# Designing a minibinder against a CopG family regulator

This site on a CopG family transcriptional regulator from Actinomycetes poses a mixed chemical problem: an arginine-rich strand offers backbone hydrogen bonds and charges, while nearby helices present both nonpolar and acidic side chains. A 67-residue minibinder met it with two strands and a helix. No binder was made or assayed; all structures and outcomes were computed.

Target sequence: MVEQKKPGHRDRGRRRQLMSRVPDDQYAVYEAEAHKLGIPIGSYATMELAKLHKLPIPQYILDELKRAKERREAEAREAARDQIAGLDSLEGGRPLARSA

Starting binder: GSDKYVEFDFGQDDEDSKWIVLDIEDDGGGEEEWRKKVDPYIEAMKELMKKNEDKVKEIRKKKKKKS

This is the structural model for those sequences.
């Protein structure tokens, strides 16, 4: 029987941690940027460092970015649906809700 | 040697600081190989801090006004 790594869950390859201590105001900048992207601050930092040194962006980060983008798009659809649902109480409401 | 993490301090801080955890691939080449992978990240971290310095200066200005 072949011992294989279990893909996807915790297994992003064998990884060791570089714990980077930064001044609080630097951390705040990175936290804000990561929040805009919807990914962990560590993933944001790793990605930016890879870019600066022309290293490959780890696939797990690309996956996090994809999922974060999908979440934002889903939230936008839900917000649009909530707006339409709010008008739905009058049945046929305002024509701006695609009355055609 | 075989520790699960390495610590680096990028800001000789005499003020508040926080930790960012970077997961760096260890392909089993040992400590020396892993450090070779880490060195570019350490250099890049210095560059990233410099690249964002304008934003940091704005934050520091706001902190000075509050203090």

Each design was compared with the working design, the best up to that point. Residues belong to the binder unless assigned to the target.

## 1. Positions 17, 27 and 44

Changing S to V at position 17, D to E at 27 and A to F at 44 was predicted to destabilize the complex severely. No reliable binding arrangement emerged. S17 had hydrogen-bonded to target R21, which a valine side chain cannot do, and phenylalanine may have crowded the space A44 occupied against target L49 and H53.

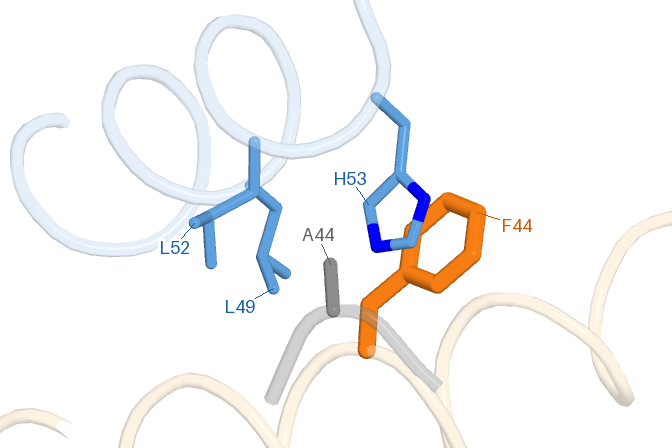
A to F at binder position 44 near target L49, L52 and H53, with the old side chain gray, the new orange and the target blue. Here and below, any dashes link polar atoms that lie close in one sampled model; some don't hold up in repeat predictions, and the text doesn't count them.

## 2. Positions 31, 41 and 49

E to A at position 31, Y to S at 41 and M to L at 49 were expected to reduce affinity greatly. The binder could not be placed with confidence. Originally, E31 paired with target R16, Y41 covered target L49 and L55, and M49 met target P23 and Q26. Shrinking Y41 plausibly sacrificed nonpolar contact.

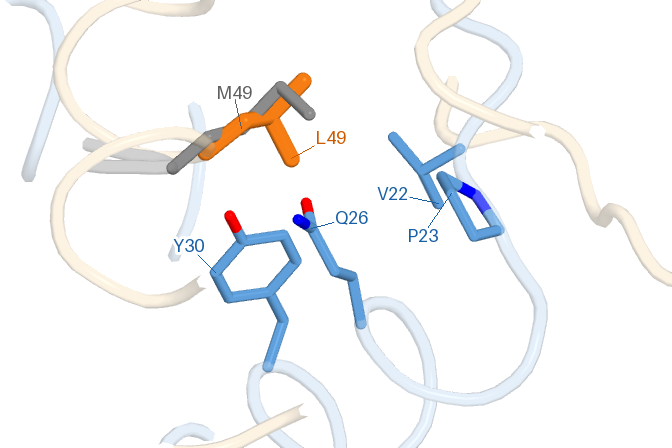
M to L at binder position 49, with target V22, P23, Q26 and Y30.

## 3. Positions 4, 8 and 48

K to N at position 4, F to Y at 8 and L to F at 48 were predicted to strengthen binding, and were carried forward. Positions 4 and 8 kept their backbone bonds to the target strand. In the helix, F48 retained target Y30 and L49, left target L52 and reached target Y44 and E48. A broad ring may suit this tyrosine-lined patch, though its effect was not isolated.

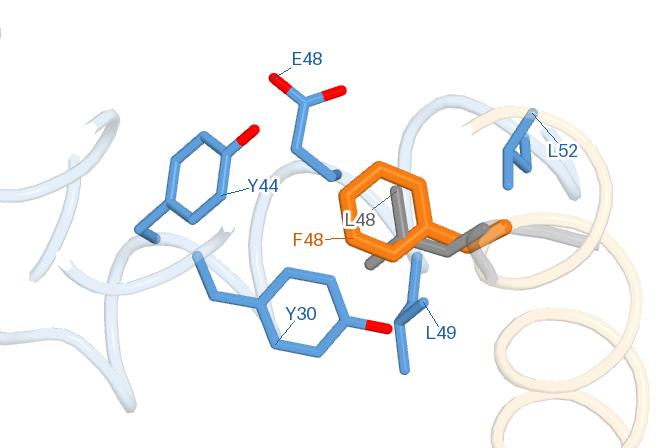
L to F at binder position 48, with target Y30, Y44, E48, L49 and L52.

## 4. Positions 25 and 44

E to Y at position 25 with A to P at 44 was far inferior by the score. No dependable complex was modelled. E25 had only grazed target R14, whereas A44 lay against target L49, L52 and H53. Proline lacks an amide hydrogen and may have distorted the helix there.

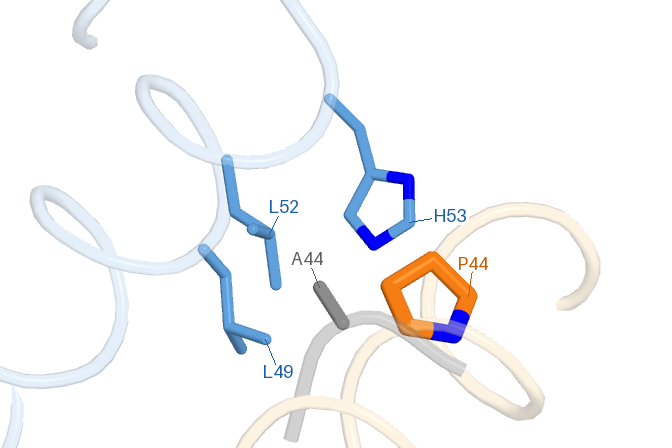
A to P at binder position 44, with target L49, L52 and H53.

## 5. Positions 11, 23 and 56

G to A at position 11, D to E at 23 and V to A at 56 were predicted to be beneficial, giving a new working design. The longer acid at strand position 23 traded a hydrogen bond to target Q17 for a salt bridge with target R15. In the loop, A11 added contact with target R21, V22 and P23, while A56 still touched target D25 and Q26. Either gain could have contributed.

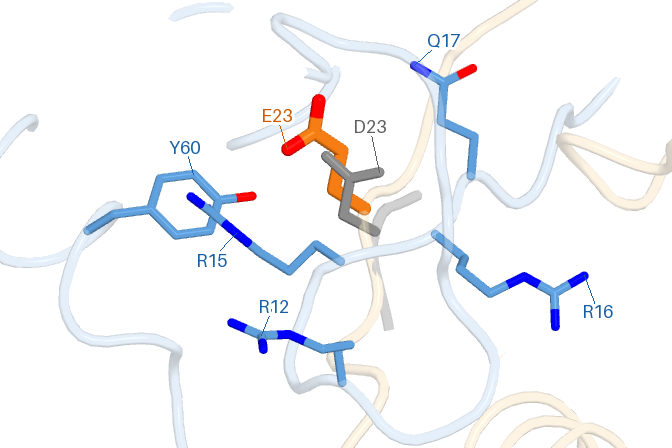
D to E at binder position 23, with target R12, R15, R16, Q17 and Y60.

## 6. Position 31

E to Q at position 31 was predicted to be neutral and was not kept. The uncharged amide lost the salt bridge to target R16, while the G29 backbone gained a hydrogen bond to that residue. The bridge appeared dispensable.

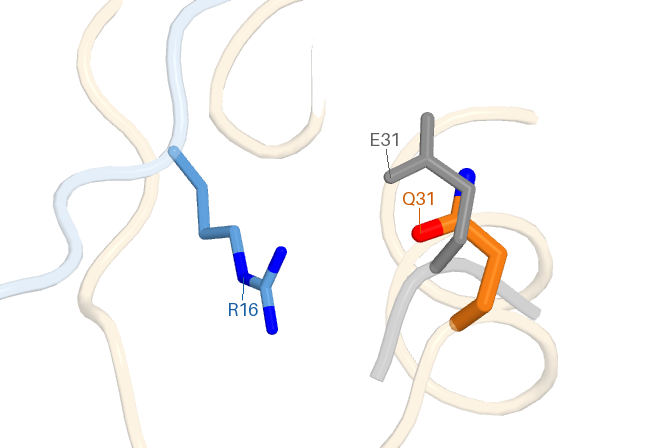
E to Q at binder position 31, with target R16.

## 7. Positions 44, 47 and 55

The design with A to P at position 44, E to Q at 47 and K to V at 55 was predicted to weaken binding. P44 kept target H53 but lost target L49 and L52, again suggesting a poor fit for proline. Q47 gave up faint contacts, and V55 could not retain the salt bridge to target E33.

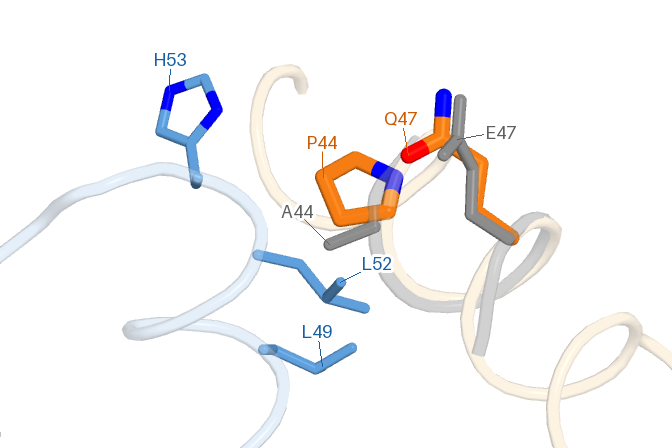
A to P at binder position 44 and E to Q at 47, with target L49, L52 and H53.

## 8. Positions 5, 18 and 26

Y to Q at position 5, K to L at 18 and D to N at 26 were predicted to be strongly deleterious. The binder's placement became uncertain. Y5 had rested against target Q17 and M19, K18 had paired with target D24, and D26 had sat by target R14 and R16. Removing a ring and two complementary charges from the strands may have been too costly.

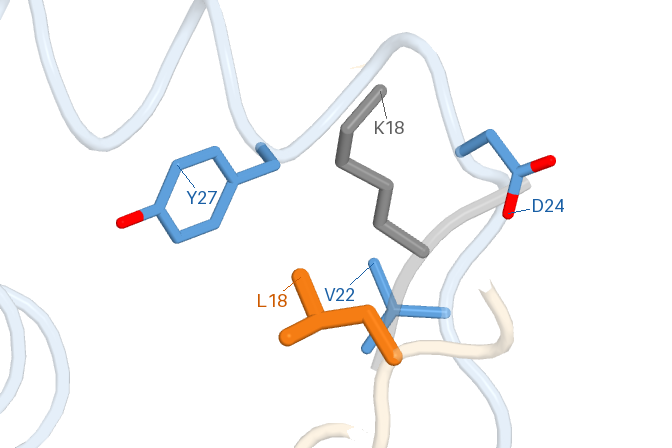
K to L at binder position 18, with target V22, D24 and Y27.

## 9. Positions 8, 31 and 59

Y to H at position 8, E to D at 31 and I to S at 59 left predicted affinity about the same, and were set aside. H8 preserved the backbone bonds to target M19 and R21, and D31 still paired with target R16. S59 largely withdrew from target D25 and A28, at no evident net cost.

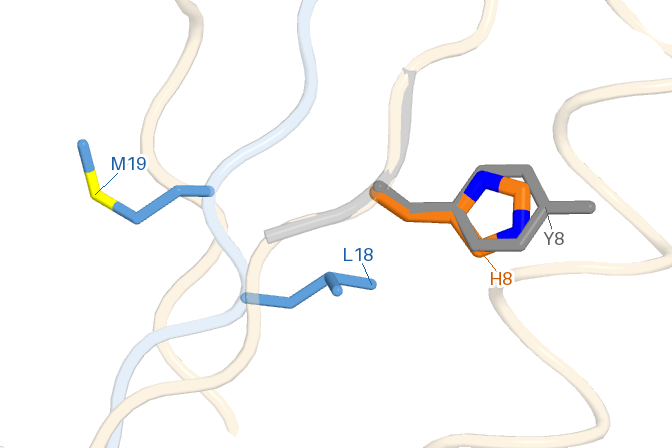
Y to H at binder position 8, with target L18 and M19.

## 10. Positions 10, 11 and 30

F to E at position 10, A to V at 11 and G to D at 30 were expected to reduce affinity. F10 had lain against target S20 and V22, whereas E10 made no lasting contact, probably because a carboxylate suits that surface poorly. Positions 10 and 11 both lost backbone bonds to target R21. Position 30 stayed unengaged.

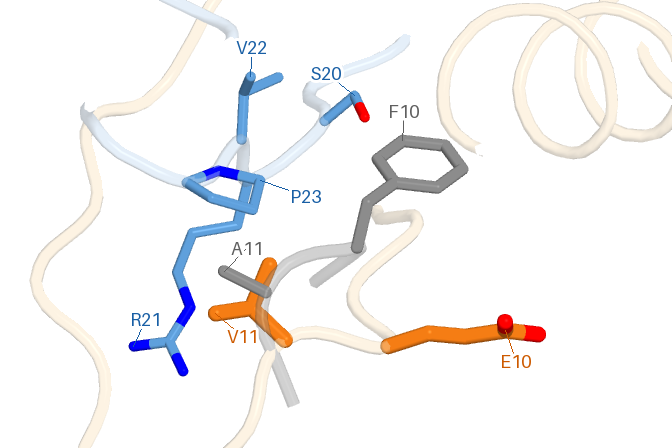
F to E at binder position 10 and A to V at 11, with target S20, R21, V22 and P23.

## 11. Position 40

P to L at position 40 was predicted to stabilize the complex and was adopted. Leucine kept the backbone bond to target H53 and added nonpolar contact with target L55. Elsewhere, E23 and E25 engaged the target's loop and helix at P58, Q59 and Y60. The benefit may reflect these contacts and a more regular helix.

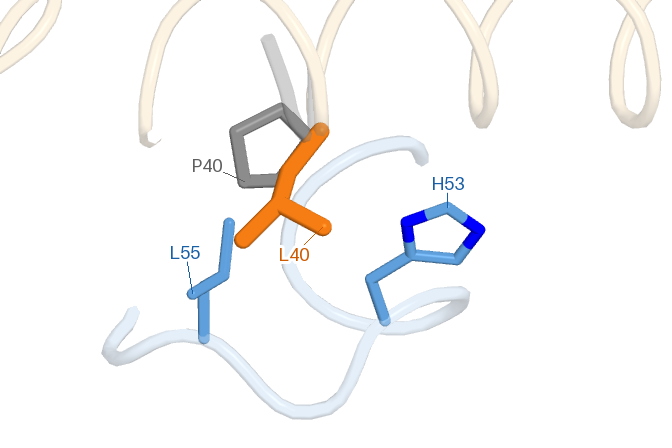
P to L at binder position 40, with target H53 and L55.

## 12. Positions 10 and 48

F to Y at position 10 with F to L at 48 was inferior by the score. Y10 retained the old contacts, but L48 lost target Y44 and L52. This agreed with design 3 in suggesting a preference for phenylalanine at 48, although the new hydroxyl could also have mattered.

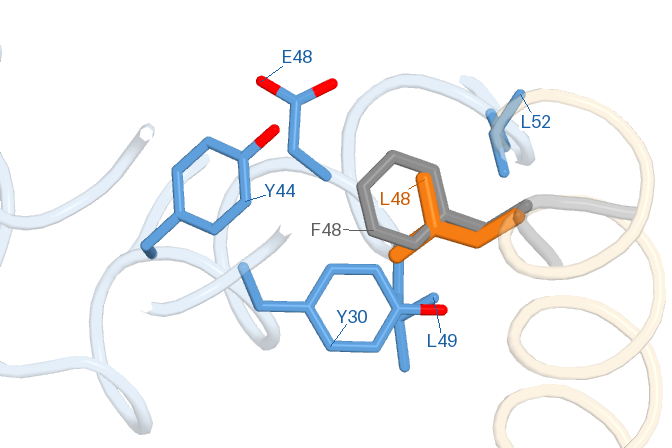
F to L at binder position 48, with target Y30, Y44, E48, L49 and L52.

## 13. Positions 8, 23 and 43

Y to L at position 8, E to I at 23 and E to R at 43 were predicted to be neutral and were not retained. I23 replaced the salt bridge to target R15 with nonpolar contact and stayed against target Y60. L8 reached target L18, and R43 leaned on target H53, so gains may have offset losses.

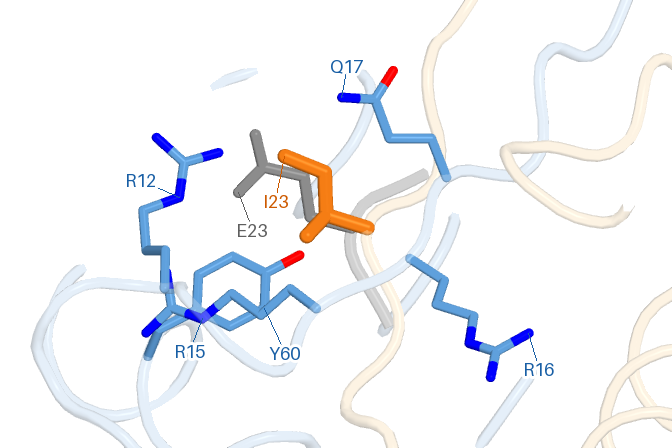
E to I at binder position 23, with target R12, R15, R16, Q17 and Y60.

## 14. Position 7

E to D at position 7 made no appreciable difference to predicted binding, and the working design stood. Both acids touched target M19, so the extra methylene seemed unnecessary.

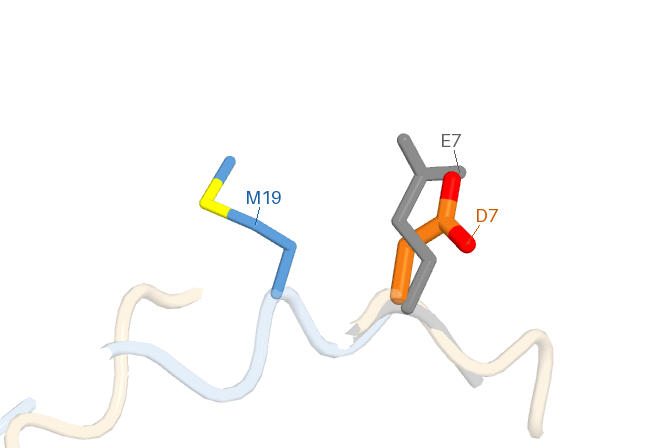
E to D at binder position 7, with target M19.

## 15. Positions 2 and 16

S to P at position 2 and D to I at 16 were expected to enhance affinity, and both were kept. Position 2 made no persistent contact with either side chain. In the loop, D16 had placed a negative charge beside target D24. Isoleucine preserved the contact and backbone bond, and probably relieved that repulsion, although A11 lost its hold on target R21 and V22.

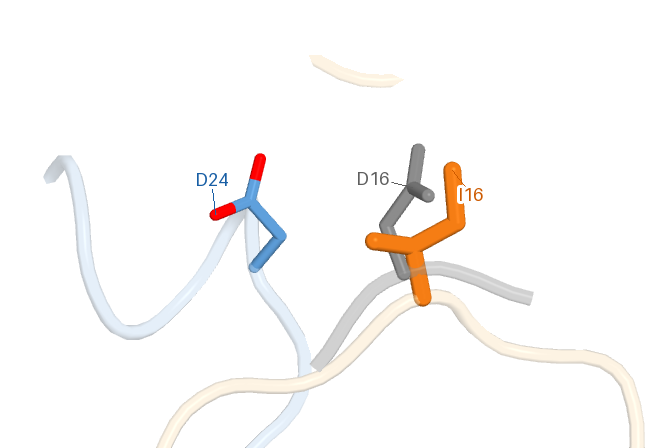
D to I at binder position 16, with target D24.

## 16. Positions 22, 41 and 53

L to I at position 22, Y to L at 41 and E to Y at 53 were predicted to destabilize the complex. I22 shifted its side chain from target L18 to target A45, T46 and L49. L41 kept target L49 but lost target T46, A50 and L55, a plausible cost of removing the ring. Position 53 remained marginal.

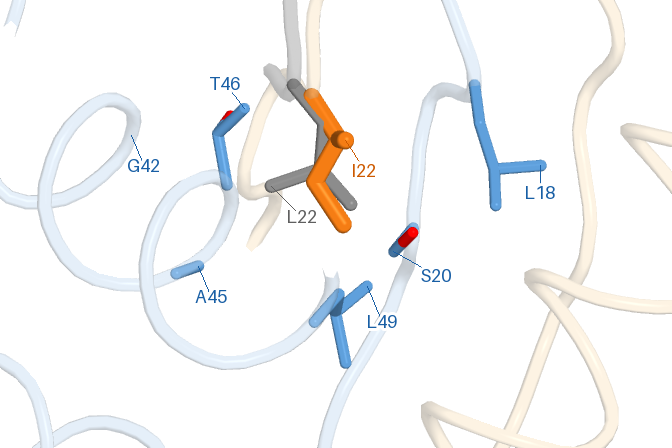
L to I at binder position 22, with target L18, S20, G42, A45, T46 and L49.

## 17. Positions 22, 45 and 63

L to Q at position 22, M to E at 45 and K to M at 63 were predicted to weaken binding sharply. No credible bound structure resulted. L22 had met target L18, and M45 target V22 and L49, so burying polar replacements was probably costly. The charge that paired K63 with target D24 was also removed.

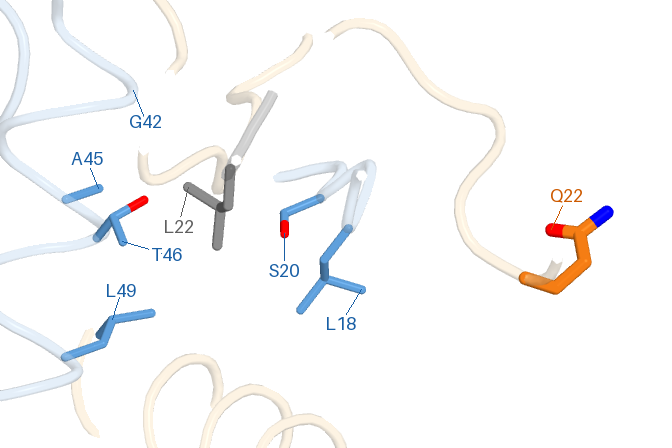
L to Q at binder position 22, overlaid on the earlier design's pose, with target L18, S20, G42, A45, T46 and L49.

## 18. Position 22

L to M at position 22 was about level by the score and was not adopted. Methionine kept target L18 and extended to target A45, T46 and L49. A flexible nonpolar chain seemed tolerated, but its wider reach brought no predicted advantage.

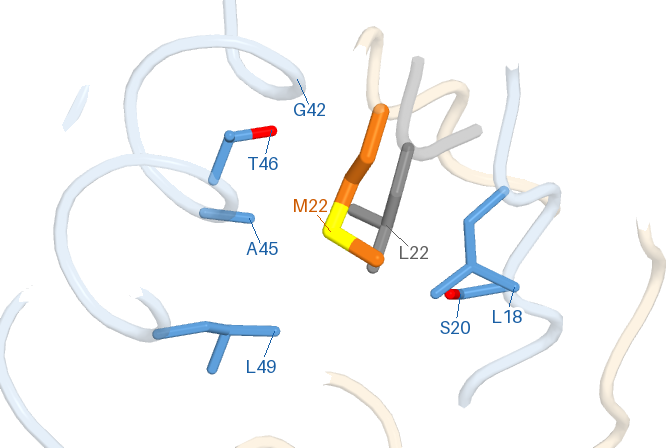
L to M at binder position 22, with target L18, S20, G42, A45, T46 and L49.

## The final design and the target's preferences

Design 15 was the best overall, combining the changes from designs 3, 5, 11 and 15. It was far superior to the start by the score, with a confidently modelled interface.

Final binder: GPDNYVEYDFAQDDEISKWIVLEIEDDGGGEEEWRKKVDLYIEAMKEFMKKNEDKAKEIRKKKKKKS

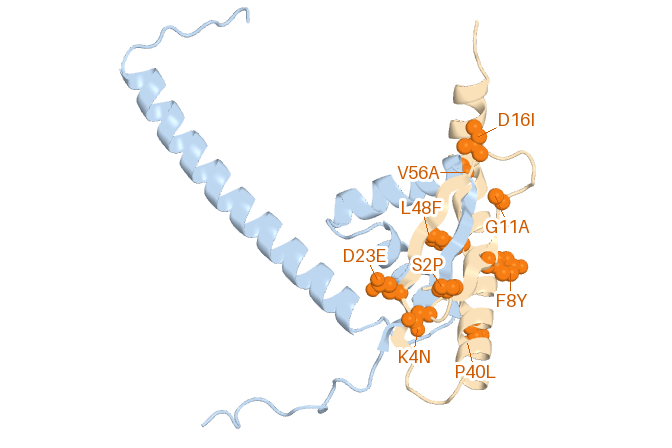
The final complex, with the target pale blue, the binder pale orange and side chains differing from the start as orange spheres.

The predictions favored two binder strands, around positions 4–10 and 18–26, hydrogen-bonded to the backbone of the target strand. Nonpolar side chains carried much of the remaining interface: phenylalanine at 10, leucine or methionine at 22, and L40, Y41, a small A44, M45 and F48 along the helix. The best design also set K18 and K63 against target D24, and D26 against target R14 and R16, whereas positions 7, 8, 23 and 31 tolerated substitution.

Only the benefit at position 40 was isolated, so the other preferences remain inferences. The predictions favored avoiding an acid at 16 beside target D24, proline or bulk at 44, smaller side chains at 41 and 48, and polar residues at 10, 22 and 45.